A phenylalanine flanked by acidic side chains marks this site on a bacterial DUF3135 domain-containing protein, with tryptophans nearby on another helix. The binder was a 90-residue, three-helix miniprotein. All structures and binding effects here were computed, and none was tested experimentally.

Target sequence: MPKSSKRRDLPDESELAVNPSVWLRWYEQHLRQVHQEWAQRRRVAREDLELLLFDRSDLERTLKGLPNALSPAERRKLAKLDETLKQLAPAIRAAIPDLAEMRKSLDIPQSHWWWFLPEERTEG

Starting binder: MTEEEFNLGQFLLMQLVAVERLVRIFKYHLKKAKSEEEIEKIKKSFRKNMLKIIKDIEKKIEKTKNKEFKEILIKFLEEVIKTAEKELAQ

Co-folded model of the target and the binder:
């Protein structure tokens, strides 16, 4: 029903206020869960990693529209979380061996570096 | 715009994005699946994740006092359920 009846004046897509702090909290919660699971079990469900990569992409989309919405403390938190995400490169490589095909099929922007983590330069 | 109206818009956008990404991932996996066993696992995972979204919307409906906003949420929930049923039927 997101495009159904207009019983009230709902903001259209260009007017929707997106709260990056809410998206940051979602990203943090999922990342910590996945990272803890990886540290404990050496294996993380592929779907959890897929959703996590999308969480970060969705956060980035909100930040592109509202670049100053995060406080300095929230920006520092995001930087730390991104370092934790990078530590999951081995988990992503193991769980999503077809990541390159997947991101191409899903039209993931090249600026979303987290979809390229298993391919970071280790051998030129 | 009221704070409640703003929060409703935020909630709806987040759920819409979550549904759209799940459908995109589901279709990708179905396209790649090579056996009925894989298809059933993919459908089971999709159903589980869609149920989480459905439960989140139901909780939001219960917490929403404004009747007009509650009606919007109910209609959104109906569309999410229809989407899940449509995708699982393929």
């Amino acid at each position: 029903m997101p495009k159904s009846s207009k019983r009230r004046d709902l903001p259209d897509e260009s007017e929707l206020a997106v709260n990056p702090s809410v998206w940051l909290r979602w990203y943090e919660q999922h990342l910590r869960q996945v990272h803890q699971e990886w540290a404990q079990r050496r294996r993380v469900a592929r779907e959890d990693l897929e959703l996590l990569l999308f969480d970060r992409s969705d956060l980035e989309r909100t930040l592109k529209g509202l670049p100053n919405a995060l406080s300095p403390a929230e920006r520092r938190k995001l930087a730390k979380l991104d370092e934790t995400l990078k530590q999951l490169a081995p988990a992503i490589r193991a769980a999503i061996p077809d990541l390159a095909e997947m991101r191409k099929s899903l039209d993931i922007p090249q600026s979303h570096w987290w979809w390229f983590l298993p391919e970071e330069r280790t051998e030129g | 715009m009221t704070e409640e109206e703003f929060n409703l818009g935020q909630f709806l956008l987040m759920q819409l994005v979550a549904v759209e990404r799940l459908v995109r991932i589901f279709k990708y996996h179905l396209k790649k699946a090579k056996s009925e066993e894989e298809i059933e696992k993919i459908k089971k995972s999709f159903r589980k994740n869609m149920l989480k979204i459905i439960k989140d919307i139901e909780k939001k409906i219960e917490k929403t006092k404004n009747k007009e906003f509650k009606e919007i949420l109910i209609k959104f929930l109906e569309e999410v359920i229809k989407t899940a049923e449509k995708e699982l039927a393929q």

The binder's first helix initially lay across the target's Trp23, Phe54 and Met102. Each variant was built on, and compared with, the best design so far. Below, swapped residues belong to the binder and their contact partners to the target.

I25V+K75R changed Ile25, which rested against Glu50, Phe54 and Met102, and Lys75, which had no lasting partner. The predicted result was poorer binding, and the pair was dropped. The binder shifted, Val25 lost Glu50, and Arg75 approached Arg8. Either the smaller side chain or charge repulsion could have been responsible.

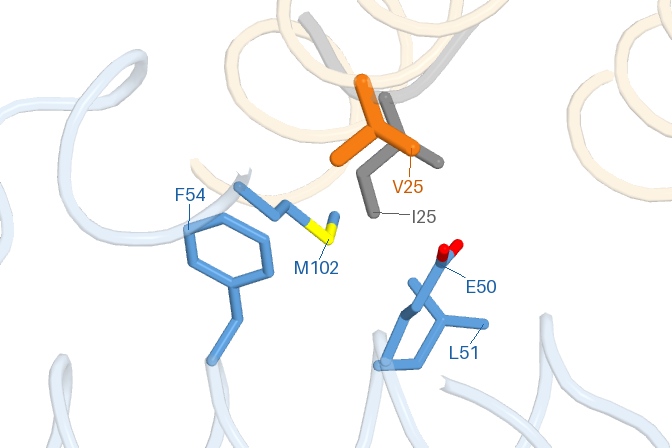
I25V beside target Glu50, Leu51, Phe54 and Met102, with the old side chain gray, the new one orange and target residues blue. In every panel, a dashed line is a polar contact in that particular model; some don't hold up in repeat predictions, and the text doesn't count them.

H29F replaced a histidine that leaned on Arg46 and hydrogen-bonded to Glu50. Predicted recognition deteriorated sharply, and the swap was discarded. The binder could no longer be placed reliably, perhaps because phenylalanine offered this charged patch no hydrogen bond.

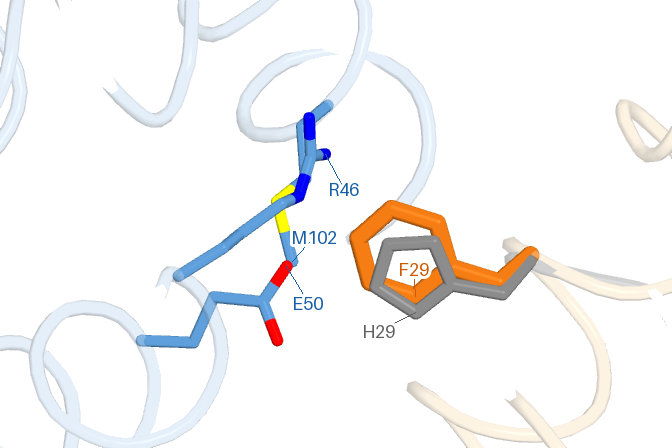
H29F laid onto the earlier pose, near target Arg46, Glu50 and Met102.

Q10V+E79S altered Gln10, which touched Val18 and Asn19 and bonded to the latter's backbone, and Glu79, which lay off the interface. The variant was modeled as affinity-lowering and set aside. In a shifted pose, Val10 met only Val22 and Ser79 met nothing, so the lost backbone bond was a plausible cause.

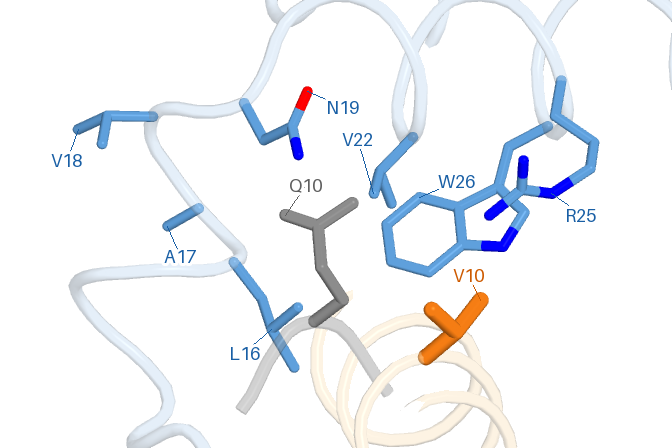
Q10V among target Leu16, Ala17, Val18, Asn19, Val22, Arg25 and Trp26.

L13Q+E79Q changed Leu13, which lay against Leu16 and Val18, and again Glu79. The predicted effect was neutral, and neither swap was kept. The binder moved, Gln13 merely grazed Ala17 and Val18, and Gln79 stayed free. The leucine's contacts seemed dispensable.

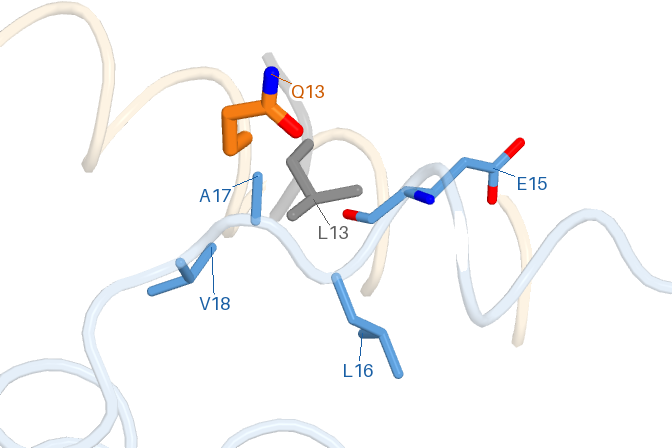
L13Q near target Glu15, Leu16, Ala17 and Val18.

N7D+V17T involved Asn7, without a regular partner, and Val17, which sat against Trp23 and Asp58. The binder ended up binding better in the model, and this became the best design so far. Thr17 kept the valine's contacts and added a hydrogen bond to Arg61, while Asp7 made none. A hydroxyl on a valine-sized side chain may have suited this partly polar spot, though the swaps were never separated.

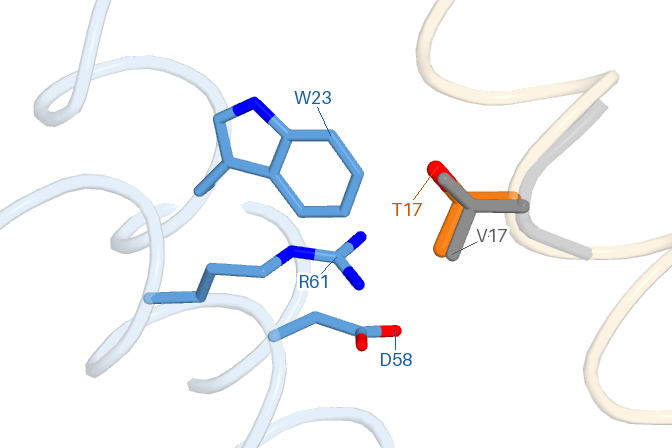
V17T with target Trp23, Asp58 and Arg61.

R21D reversed the charge of an arginine that touched Leu51 and Phe54 and formed salt bridges with Asp55 and Asp58. The variant likely ranked above the best design so far in predicted binding and was carried forward. Asp21 retained Phe54 but sat near the similarly charged Asp58, so its own contacts did not explain the gain. A shorter side chain may have let the helix settle: the binder's Leu13 and Met14 now reached Val18 and its Ile25 reached Leu51, although its Phe6 left Ala17.

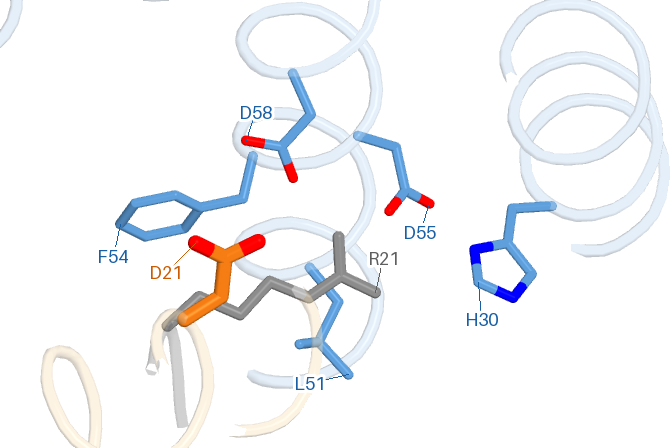
R21D amid target His30, Leu51, Phe54, Asp55 and Asp58.

D21E+K32A lengthened Asp21, beside Phe54 and Asp58, and trimmed Lys32, which was salt-bridged to Glu101. The prediction was weaker binding, so neither stayed. Glu21 had the same neighbors, but Ala32 lost the bridge, and the binder shifted, its Gln10 and Met14 leaving Val18 and its Thr17 leaving Asp58. Either swap could have contributed.

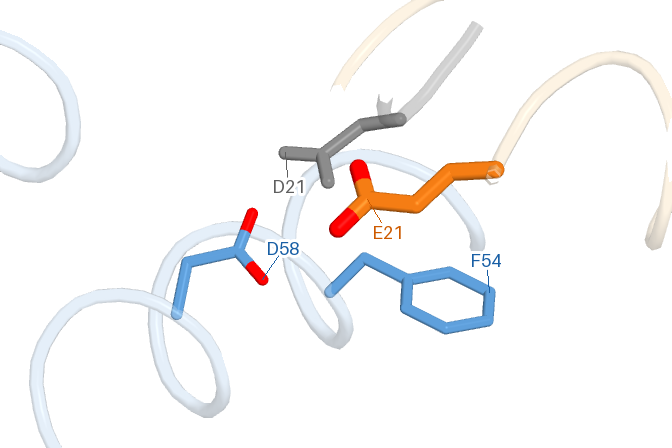
D21E, from D21E+K32A, near target Phe54 and Asp58.

D21E+H29N paired the same lengthening with a change to His29, which touched Arg46 and bonded to Glu50. Recognition was again expected to suffer, and the variant was dropped. Asn29 hydrogen-bonded to both partners but lost the ring's packing, and the binder's Gln10, Leu13 and Met14 left Val18. That recurring loss cast suspicion on Glu21 without isolating it.

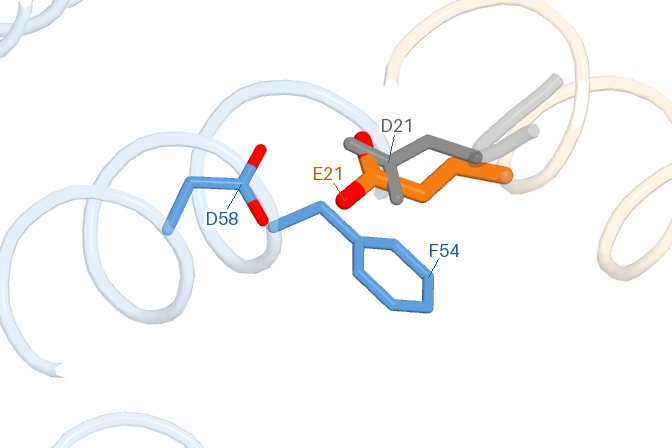
D21E, from D21E+H29N, near target Phe54 and Asp58.

M14L replaced a methionine nestled among Val18, Val22, Trp23 and Trp26. It was modeled as affinity-preserving and was not adopted. Leu14 gave up the valines but held the tryptophans, which apparently sufficed.

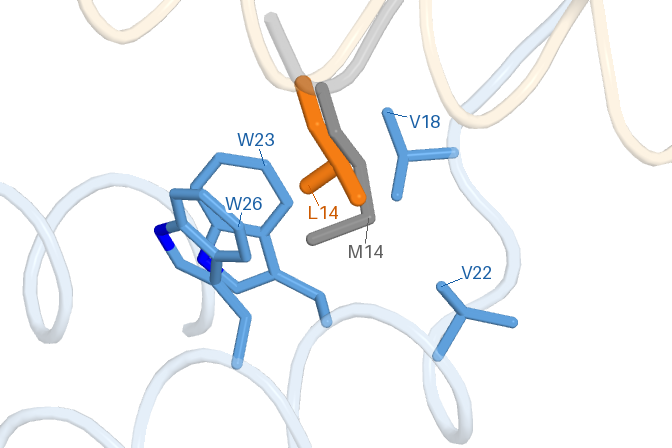
M14L against target Val18, Val22, Trp23 and Trp26.

L22P+N49Q changed Leu22, which touched Leu51, and Asn49 on the second helix, which only brushed Glu47 and Leu51. The predicted effect was positive, making this the best design so far. Pro22 still met Leu51, while Gln49 lay against Glu47 and Leu51 and hydrogen-bonded to Glu50 and the Glu47 backbone. The pose changed, bringing the binder's Asp56 onto Trp26. Glutamine's extra reach plausibly helped, but proline can bend a helix and may have shared the credit.

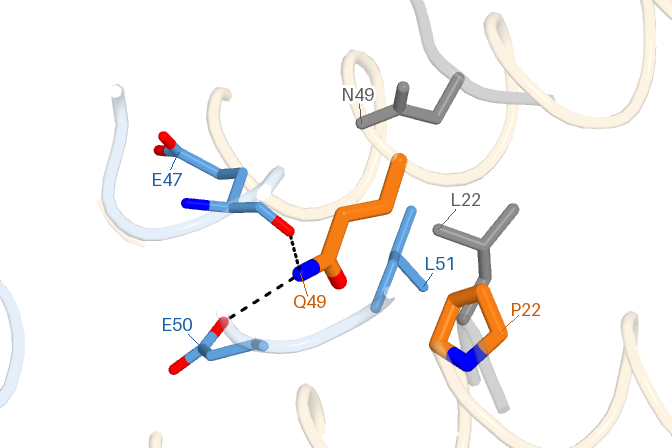
N49Q and L22P beside target Glu47, Glu50 and Leu51.

Y28I+Q49T replaced that glutamine along with Tyr28, which bonded to Asp98 and lay against Glu101, Met102 and Ser105. The binder came out far worse in predicted binding, and the pair was rejected. It moved, neither new residue held the target, and its Arg24 lost a bond to the Leu106 backbone. These shorter, branched side chains probably could not span the same gaps.

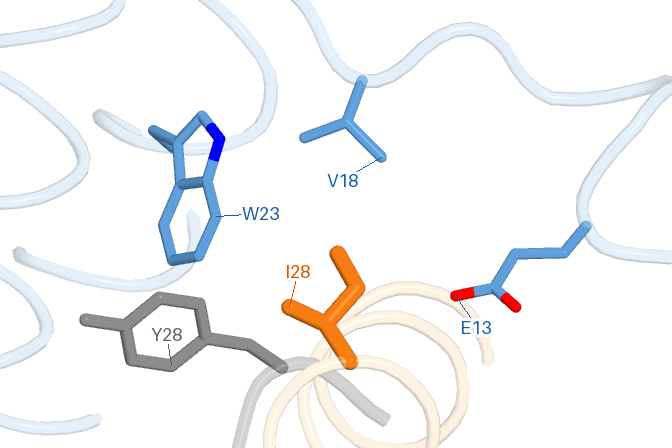
Y28I, with the old binder laid onto the new pose, and target Glu13, Val18 and Trp23.

A18I+F69L enlarged Ala18, which skimmed Trp23, and changed Phe69, away from the interface. The variant's predicted binding was about level with the best design so far, which stayed. Ile18 reached Trp23 and Trp26, and Leu69 touched nothing. The binder's Arg24 drew near Arg61, so repulsion may have offset the added packing.

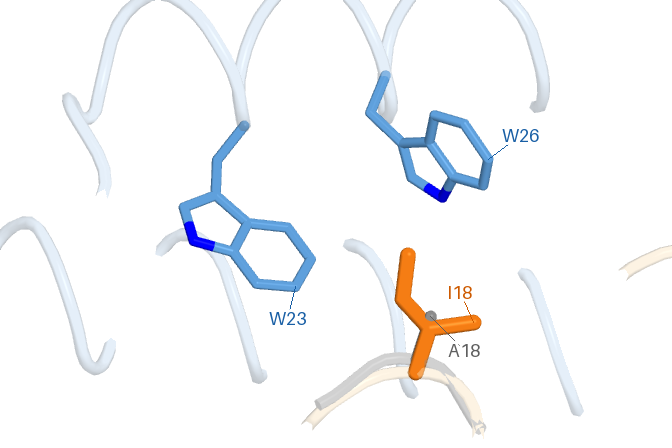
A18I next to target Trp23 and Trp26.

F6Y+A89K altered Phe6 and Ala89, neither then in regular contact with the target. Predicted binding was essentially unaffected, and the pair was left behind. Tyr6 hydrogen-bonded to Asn19 and Lys89 stayed free. A bond at this edge, probably competing with water, seemed worth little.

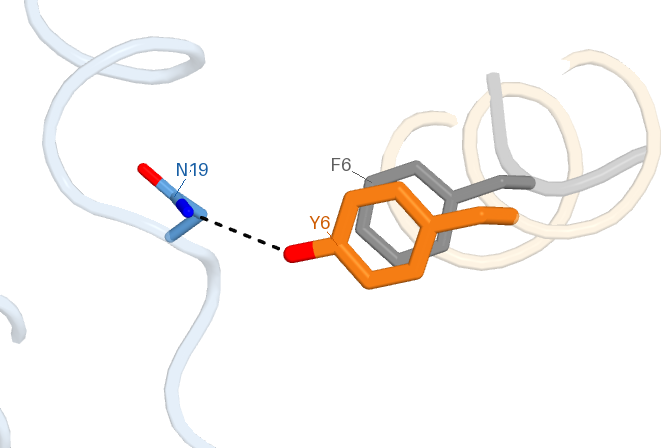
F6Y near target Asn19.

D21S+Q49D changed Asp21, against Phe54 and near Asp55 and Asp58, and Gln49, bonded to Glu47 and Glu50. Modeled recognition fell steeply, and the variant was discarded. Ser21 kept Phe54, whereas Asp49 kept Leu51 but lost the hydrogen bonds and approached Asp48. An acid in this acidic patch was the likelier culprit, though serine was not cleared.

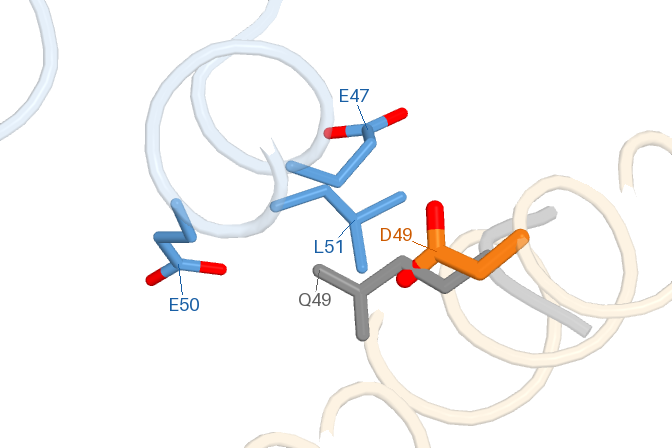
Q49D with target Glu47, Glu50 and Leu51.

R24W+Y28D replaced Arg24, bonded to the Leu106 backbone, and Tyr28, bonded to Asp98 and resting on Glu101, Met102 and Ser105. The variant was predicted to be strongly affinity-lowering and was dropped. No dependable binding arrangement emerged. Tryptophan may have crowded the site, or aspartate may have been repelled by the acids the tyrosine had touched.

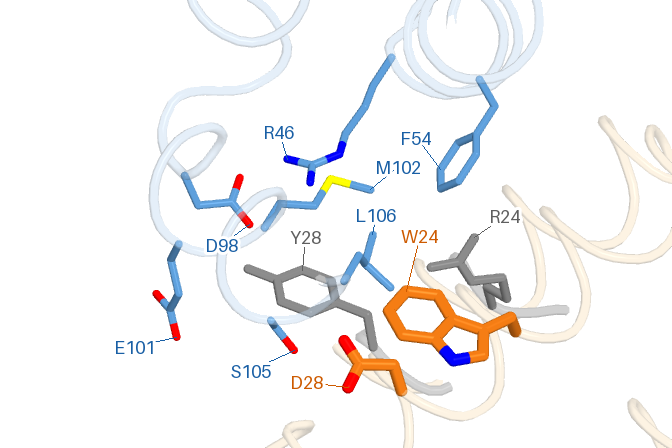
Y28D and R24W laid onto the earlier pose, with target Arg46, Phe54, Asp98, Glu101, Met102, Ser105 and Leu106.

M14L returned in the newer design, where Met14 touched Val22, Trp23 and Trp26. Its computed effect was neutral, and methionine stayed. Leu14 kept all those partners, suggesting that either hydrophobic side chain would serve.

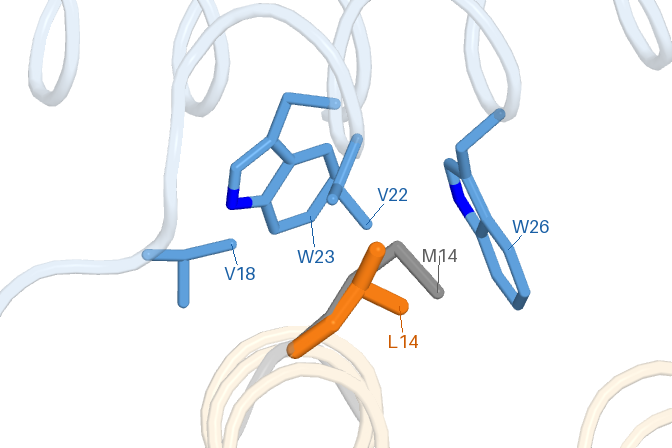
M14L in the newer design, with target Val18, Val22, Trp23 and Trp26.

D21F+Q49K changed Asp21, against Phe54, and Gln49, with its bonds to Glu47 and Glu50. The binder was predicted to bind much worse, and the pair was not kept. Phe21 spread across Phe54, Ser57, Asp58, Leu106 and Ile108, and Lys49 formed a salt bridge with Glu50 but lacked the backbone bond. The binder shifted and its Pro22 left Leu51, so the attractive new contacts may have come at the expense of overall fit.

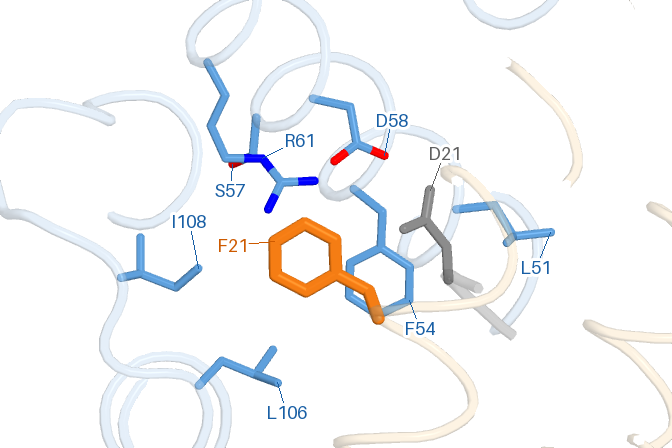
D21F among target Leu51, Phe54, Ser57, Asp58, Arg61, Leu106 and Ile108.

The best design overall carried N7D+V17T+R21D+L22P+N49Q. It was predicted to bind far better than the start, with a confidently modeled interface.

Final binder: MTEEEFDLGQFLLMQLTAVEDPVRIFKYHLKKAKSEEEIEKIKKSFRKQMLKIIKDIEKKIEKTKNKEFKEILIKFLEEVIKTAEKELAQ

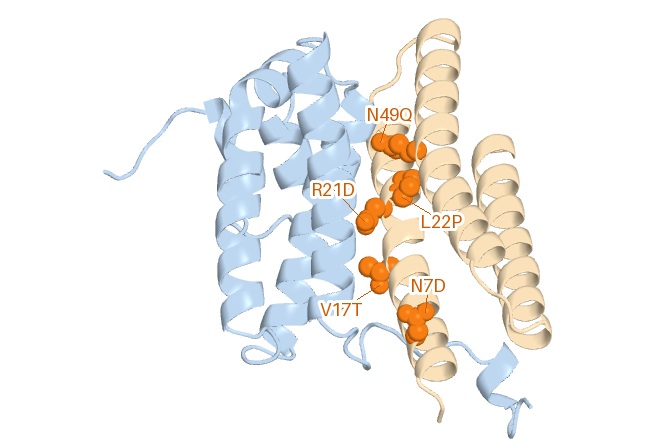
The final complex, with the target pale blue, the binder pale orange and side chains that differ from the start as orange spheres.

Along the binder's first helix, the predictions favored methionine or leucine at 14 against the target's tryptophans, threonine at 17 by Trp23 and Asp58, and aspartate over arginine at 21 against Phe54, despite the nearby acids. They also supported keeping His29 for Glu50. With less certainty, since these changed only in pairs, they favored Gln10 and Arg24 for backbone hydrogen bonds, Ile25 for Phe54 and Met102, Tyr28 for Asp98 and Met102, and Lys32 for Glu101.

On the second helix they favored glutamine at 49, introduced together with Pro22, as a long, neutral partner for the target's Glu47 and Glu50. They argued against phenylalanine at 29 and, from paired swaps, against longer or bulkier residues at 21, shorter ones at 28, and short or charged ones at 49. Extra contacts or matched charges alone did not reliably improve predicted binding.